# A nanobody against an anti-anti-sigma factor, mutation by mutation

Let's begin with the surface our binder covers: one side of a helix, the loop leading into it, and the end of a neighboring strand. Acidic side chains sit here beside a small nonpolar patch. The target is an anti-anti-sigma factor from Actinomycetes, and the binder is a nanobody.

Target sequence: METGPGTVRLHVTGDLDYETTEELVGAVRPRLTGRPAPDDLHLDFAALSTCDSTGLSGLLLIHRLAGARGTRLHLDNRPRFLERFLEITGTLEHLTAPPGEEPPGQAEDPERQPGAV

Starting nanobody: QVQLQESGGGLVQAGGSLRLSCAASGRTFSLRAMGWFRQAPGKEREFVATISRRLGITYYTDSVKGRFTISRDNAKNTVYLQMNSLKPDDTAVYYCAAALKPVNQPRDEGKYNYWGQGTQVTVSS

Every structure and binding effect here is computed, not measured. Residues are numbered sequentially along each chain, without an antibody numbering scheme.

At the start, the binder holds on through its CDR2 loop. Its Ser52 hydrogen-bonds to target Glu23, and its Arg54 forms a salt bridge with target Glu19. Its Leu55, Ile57 and Tyr59 lie along the target from Thr20 to Ala27. Each step modifies the best design so far, which we'll call the working design.

## p.Ile57Thr and p.Asn104Ser

Following p.Ile57Thr and p.Asn104Ser, the complex shows greatly impaired predicted binding. Binder Ile57 rests against target Glu23, Leu24 and Ala27, while Asn104, in the binder's CDR3, only grazes the helix. The variant has no reliable pose, so we can't read its contacts. Smaller, more polar threonine may cover the patch poorly, but either mutation could be responsible. We keep the starting design.

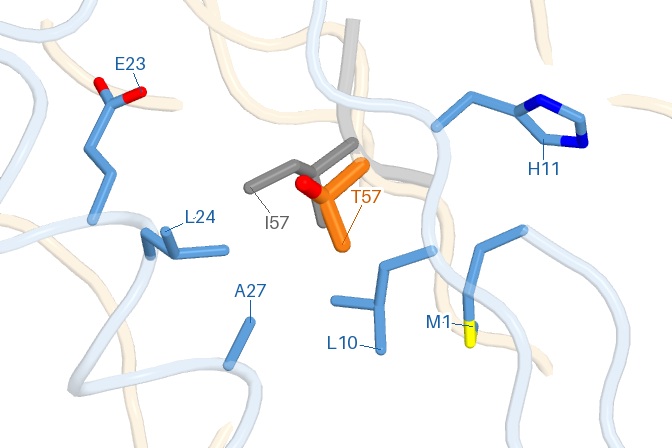
Here is p.Ile57Thr, with the old side chain gray, the new one orange, and target residues including Glu23, Leu24 and Ala27 blue. Only one of the repeated predictions is pictured each time, with dashes for its possible hydrogen bonds; the text counts only contacts that most of the models share.

## p.Tyr59His

For the p.Tyr59His variant, we'd expect weaker binding than the working design's. The binder's tyrosine leans on target Ala27, and with histidine the placement becomes uncertain. A smaller, more polar ring is probably a poorer partner for alanine's methyl group.

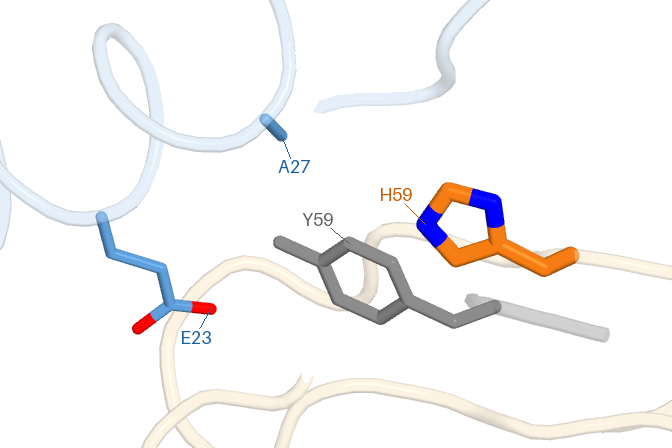
We see p.Tyr59His beside target Glu23 and Ala27.

## p.Ser52Tyr

Binding under p.Ser52Tyr is predicted to be impaired. The binder's serine hydrogen-bonds to target Glu23, and its replacement leaves no dependable complex to inspect. Tyrosine also has a hydroxyl, but carries it much farther from the backbone, probably too far for the same bond.

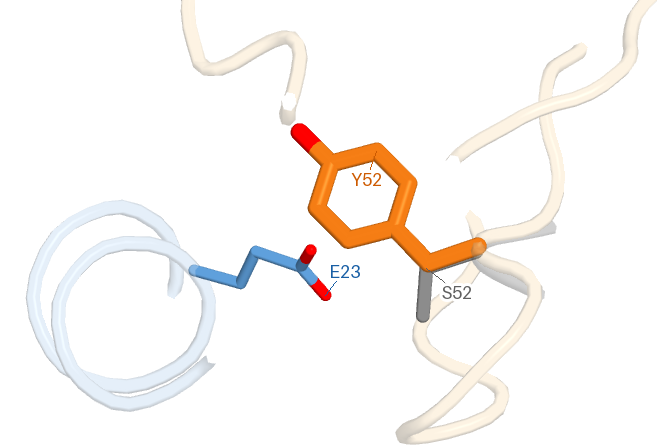
This is p.Ser52Tyr with target Glu23.

## p.Tyr59Val

The modeling suggests that p.Tyr59Val loosens binding sharply versus the working design. We can't place this variant with confidence, but short, branched valine may fail to reach target Ala27 as the tyrosine does.

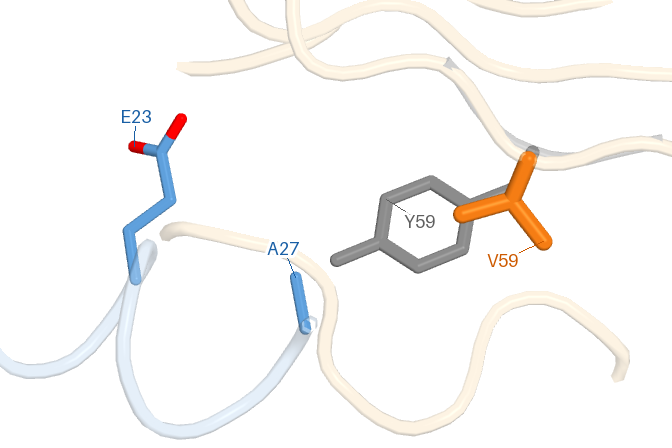
Target Glu23 and Ala27 appear with p.Tyr59Val, overlaid on the earlier pose.

## p.Ile57Arg and p.Thr58Met

Following p.Ile57Arg and p.Thr58Met, computed binding is severely impaired. Binder Thr58 only brushes target Met1, whereas binder Ile57 covers the nonpolar patch. No convincing pose emerges. A charge beside target Leu24 and Ala27 could be costly, even with acidic residues nearby, though we can't separate the two mutations.

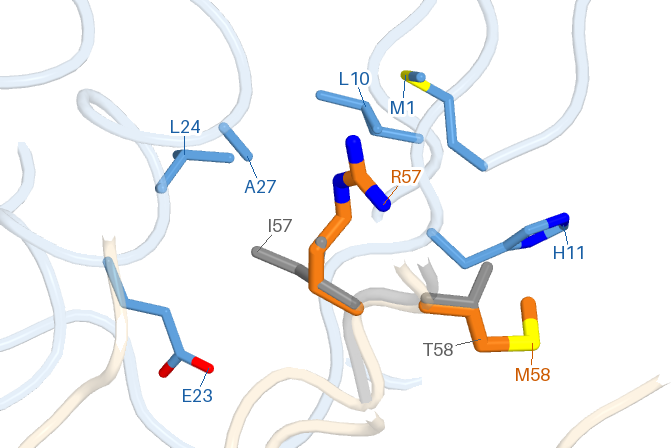
We see p.Ile57Arg and p.Thr58Met near target Met1, Glu23, Leu24 and Ala27.

## p.Ser52Ala and p.Leu55Ala

With p.Ser52Ala and p.Leu55Ala, we'd expect much weaker binding. Binder Leu55 does two jobs: its backbone hydrogen-bonds to that of target Thr13, and its side chain nestles against target Thr20, Glu23 and Leu24. The alanines remove most of that side chain, along with the serine hydroxyl that bonds to Glu23. Either loss might explain why the variant finds no clear position.

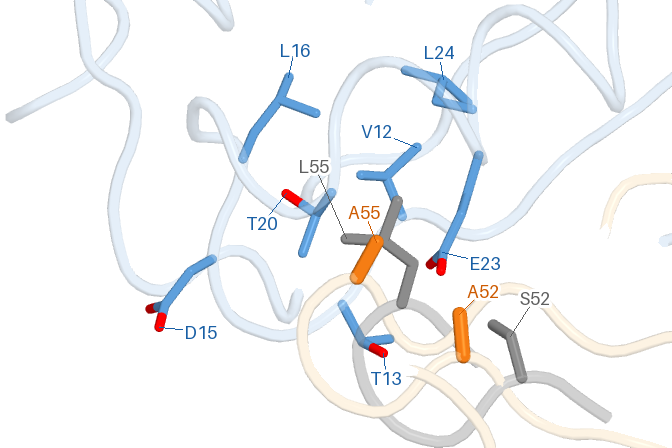
Here p.Ser52Ala and p.Leu55Ala appear with target Thr13, Thr20, Glu23 and Leu24.

## p.Gly56Ser

Predicted binding under p.Gly56Ser is impaired. This glycine in the binder's CDR2 hardly meets target His11 and Thr13, and the variant's pose is uncertain, so contacts don't explain the result. Perhaps the loop needs a backbone shape that glycine adopts more easily.

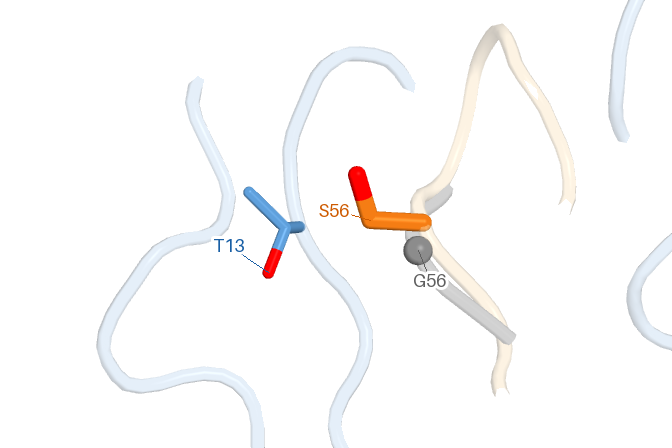
This view shows p.Gly56Ser and target Thr13.

## p.Arg54Ser and p.Leu55Asp

The modeling suggests that p.Arg54Ser with p.Leu55Asp greatly loosens binding. There is no trustworthy new pose, but consider the charges. We remove the arginine that pairs with target Glu19 and rests on Thr20, and we put a carboxylate where leucine meets target Glu23 and Leu24. Lost attraction, added repulsion and poorer packing could all contribute.

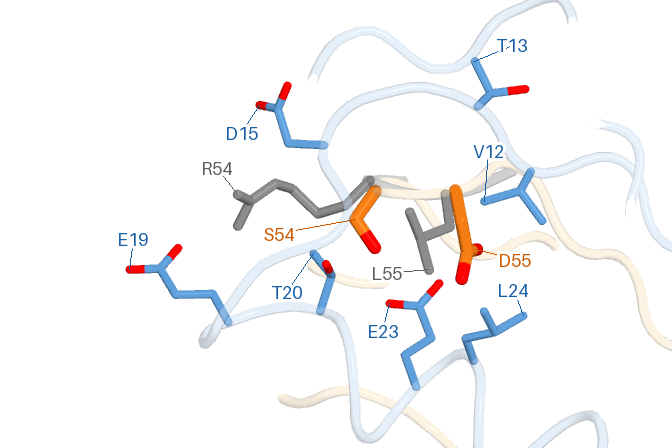
Overlaid on the earlier pose, p.Arg54Ser and p.Leu55Asp appear with target Glu19, Thr20, Glu23 and Leu24.

## p.Leu55Gln

Following p.Leu55Gln, the complex shows heavily impaired predicted binding, with no settled arrangement. This time binder position 55 changes alone. Glutamine could in principle keep the backbone bond to target Thr13, so leucine's nonpolar shape is probably what matters.

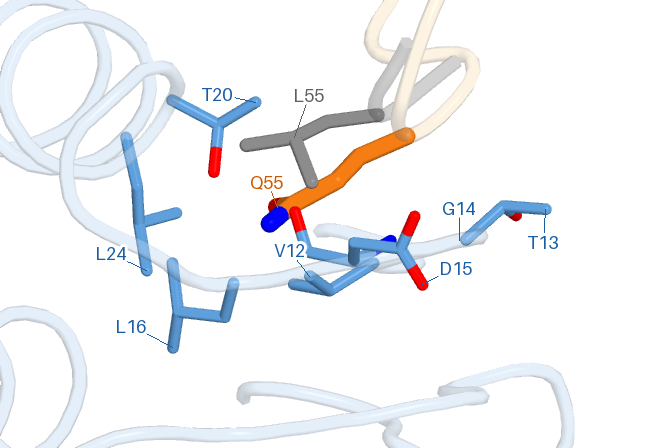
We see p.Leu55Gln on the earlier pose, near target Val12, Thr13, Thr20 and Leu24.

## p.Tyr59Leu

For p.Tyr59Leu, we'd expect weaker binding than the working design's. Whether leucine still meets target Ala27 is unclear. Like histidine, it costs less than valine, which hints that reach matters and that nonpolar character alone is insufficient. Our working design is still the starting one.

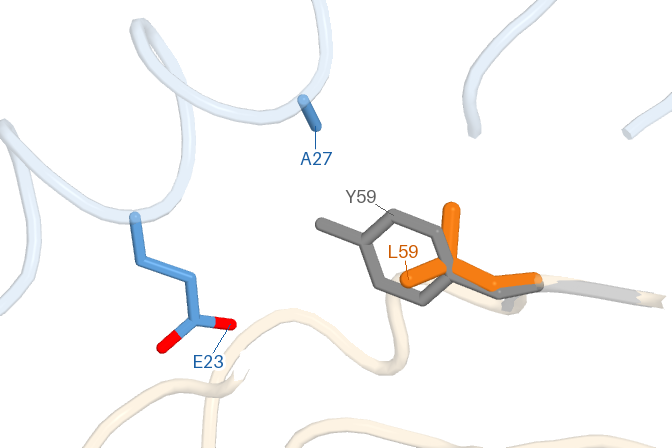
Here p.Tyr59Leu is laid onto the earlier pose beside target Glu23 and Ala27.

## p.Asn104Tyr

Binding under p.Asn104Tyr is predicted to improve. The binder's asparagine merely skims target Glu22, Glu23 and Gly26. Tyrosine hydrogen-bonds to the backbone of Glu22 and lies against Glu23 and Gly26. Glycine has no side chain, so it plausibly leaves room for a flat ring on the helix.

CDR2 gains contacts too. Binder Leu55 now touches target Val12 and bonds through its backbone to target Glu23, while binder Thr58 pairs backbones with target Met1. We carry this mutation forward.

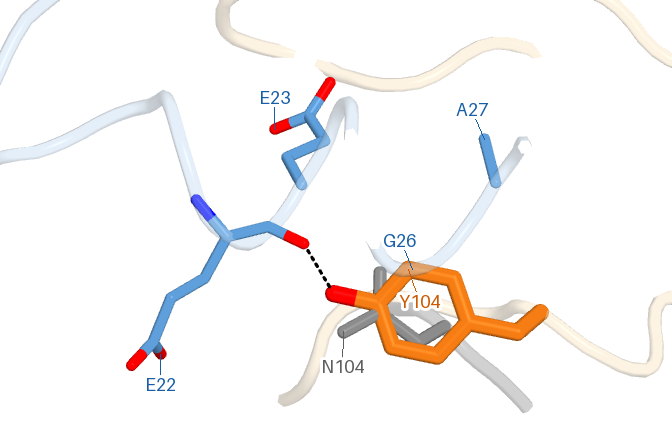
This is p.Asn104Tyr with target Glu22, Glu23, Gly26 and Ala27.

## p.Ser52Asn

The modeling suggests that p.Ser52Asn loosens binding drastically versus our new working design. Binder Ser52 both touches and hydrogen-bonds to target Glu23, while the variant can't be placed reliably. Asparagine and tyrosine can both donate hydrogen bonds, so serine's advantage probably lies in its compact geometry.

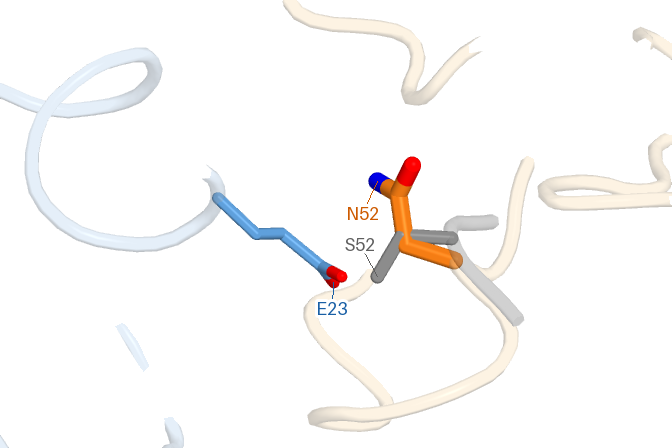
Target Glu23 is drawn beside p.Ser52Asn.

## p.Ile57Lys and p.Tyr104His

Following p.Ile57Lys and p.Tyr104His, predicted binding falls steeply, and the new contacts are uncertain. Lysine brings a charge to where isoleucine meets target Leu10, Leu24 and Ala27. Histidine may be too short for tyrosine's bond to the backbone of target Glu22. We can't say which matters more, and we keep neither.

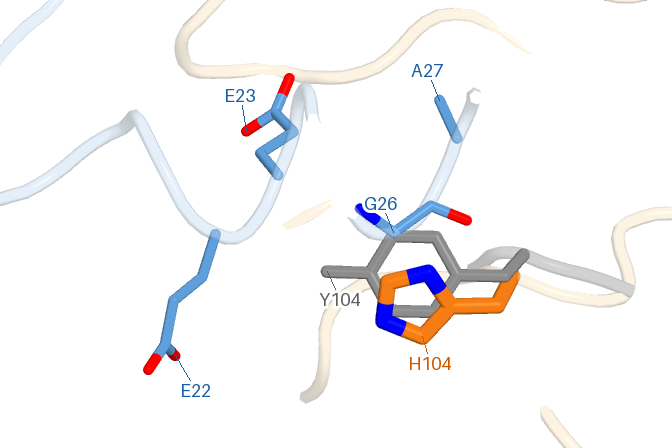
Overlaid on the earlier pose, p.Tyr104His appears with target Glu22, Glu23 and Gly26.

## p.Thr58Asp

For p.Thr58Asp, we'd expect binding on par with the working design's. Aspartate preserves threonine's hydrogen bonding to the backbone of target Met1, including the backbone-to-backbone bond, which may be why so little changes. The working design retains threonine.

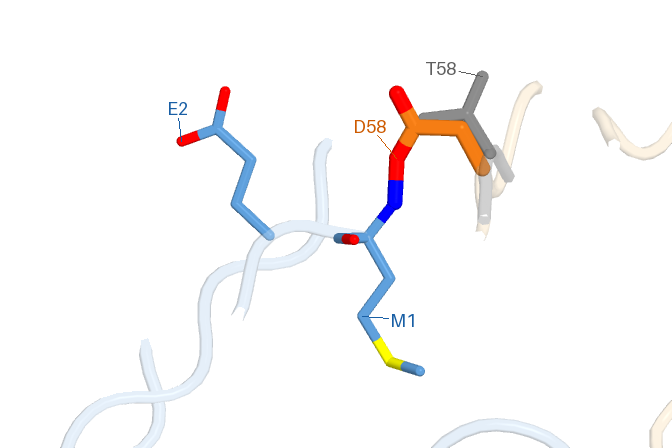
We see p.Thr58Asp with target Met1 and Glu2.

## p.Arg53Met and p.Thr58Leu

Under p.Arg53Met and p.Thr58Leu, predicted binding is greatly improved. Yet binder position 53, in CDR2, has no consistent target contact before or after, and binder Leu58 gives up the hydrogen bonds to target Met1, now scarcely reaching it.

Elsewhere, the backbone of binder Leu55 trades its bond to target Glu23 for another to target Thr13, and Pro102 in the binder's CDR3 settles against Glu23. The loops may be seating differently, but the mutated residues' own contacts don't explain the gain, and neither can take the credit alone. We carry both forward.

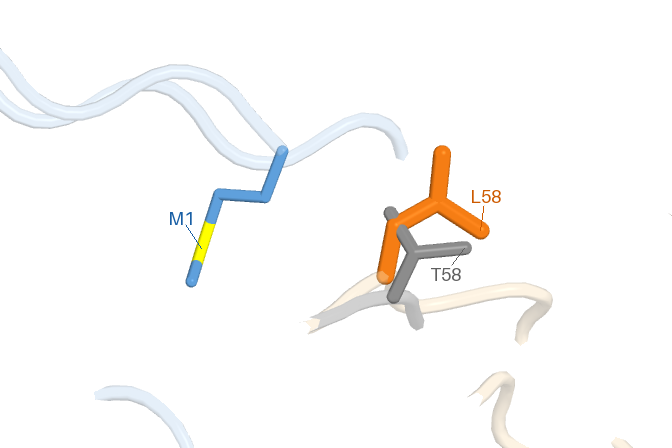
This view shows p.Thr58Leu and target Met1.

## p.Leu55Arg

The modeling suggests that p.Leu55Arg loosens binding severely, leaving no credible pose. Arginine might seem suited to an acidic surface, but the binder's leucine fits against target Thr20, Glu23 and Leu24. As with glutamine, a polar end probably suits that niche poorly. Leucine stays.

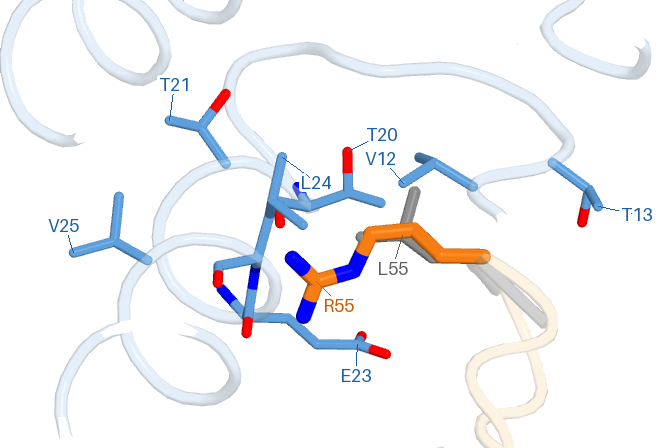
Here p.Leu55Arg sits on the earlier pose among target Thr13, Thr20, Glu23 and Leu24.

## p.Ile57Pro and p.Tyr59Asp

Following p.Ile57Pro and p.Tyr59Asp, computed binding is greatly impaired, and the binder's position is unresolved. In the working design, Ile57 covers target Leu24 and Ala27, while binder Tyr59 now only brushes target Met1, Ala27 and Arg31. Proline may distort the backbone, and aspartate adds negative charge near an acidic surface. Either could hurt, and neither is kept.

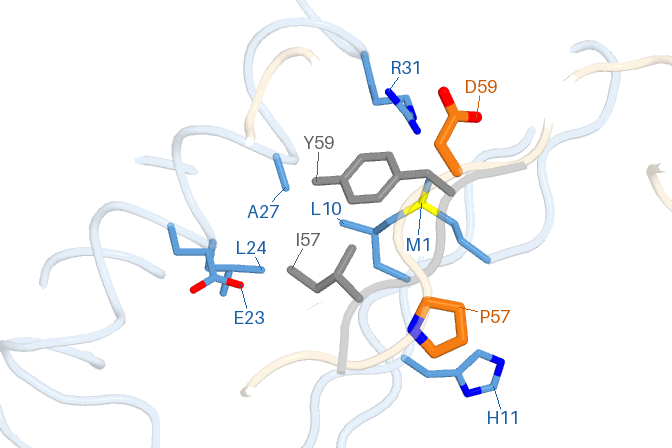
On the earlier pose, p.Ile57Pro and p.Tyr59Asp appear with target Met1, Leu24, Ala27 and Arg31.

## What this target wants from a binder

The best design overall carries p.Arg53Met, p.Thr58Leu and p.Asn104Tyr. Its predicted binding is far better than the starting design's, with moderate confidence in the modeled interface.

Final nanobody: QVQLQESGGGLVQAGGSLRLSCAASGRTFSLRAMGWFRQAPGKEREFVATISMRLGILYYTDSVKGRFTISRDNAKNTVYLQMNSLKPDDTAVYYCAAALKPVYQPRDEGKYNYWGQGTQVTVSS

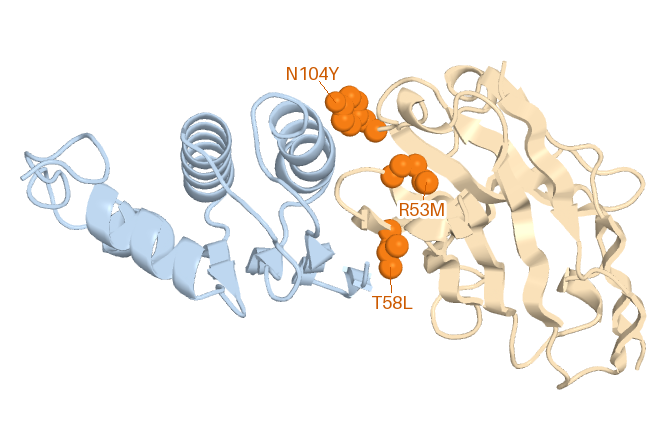
The whole final complex shows the target in pale blue, the binder in pale orange, and the side chains changed from the start as orange spheres.

So what do the predictions favor? First, they favor well-placed partners for the target's glutamates. Binder Ser52 offers a short hydroxyl to Glu23, and binder Arg54 pairs with Glu19. In the final model, Arg32 in the binder's CDR1 also forms a salt bridge with target Glu23 and bonds to the backbone of Glu19, although no step isolates either arginine.

Second, they favor nonpolar cover around target Leu24 and Ala27, from binder Leu55 and Ile57. The evidence is firmer for leucine, since isoleucine only changes alongside other residues. Third, they favor tyrosine at binder position 104, lying over target Gly26 and reaching the backbone of Glu22. Binder Met53 and Leu58 are favored as a pair, for reasons that remain unclear.

The predictions argue against polar or charged side chains at binder position 55, and probably at 57, against enlarging the binder's Ser52, and against giving up its Gly56 or Tyr59.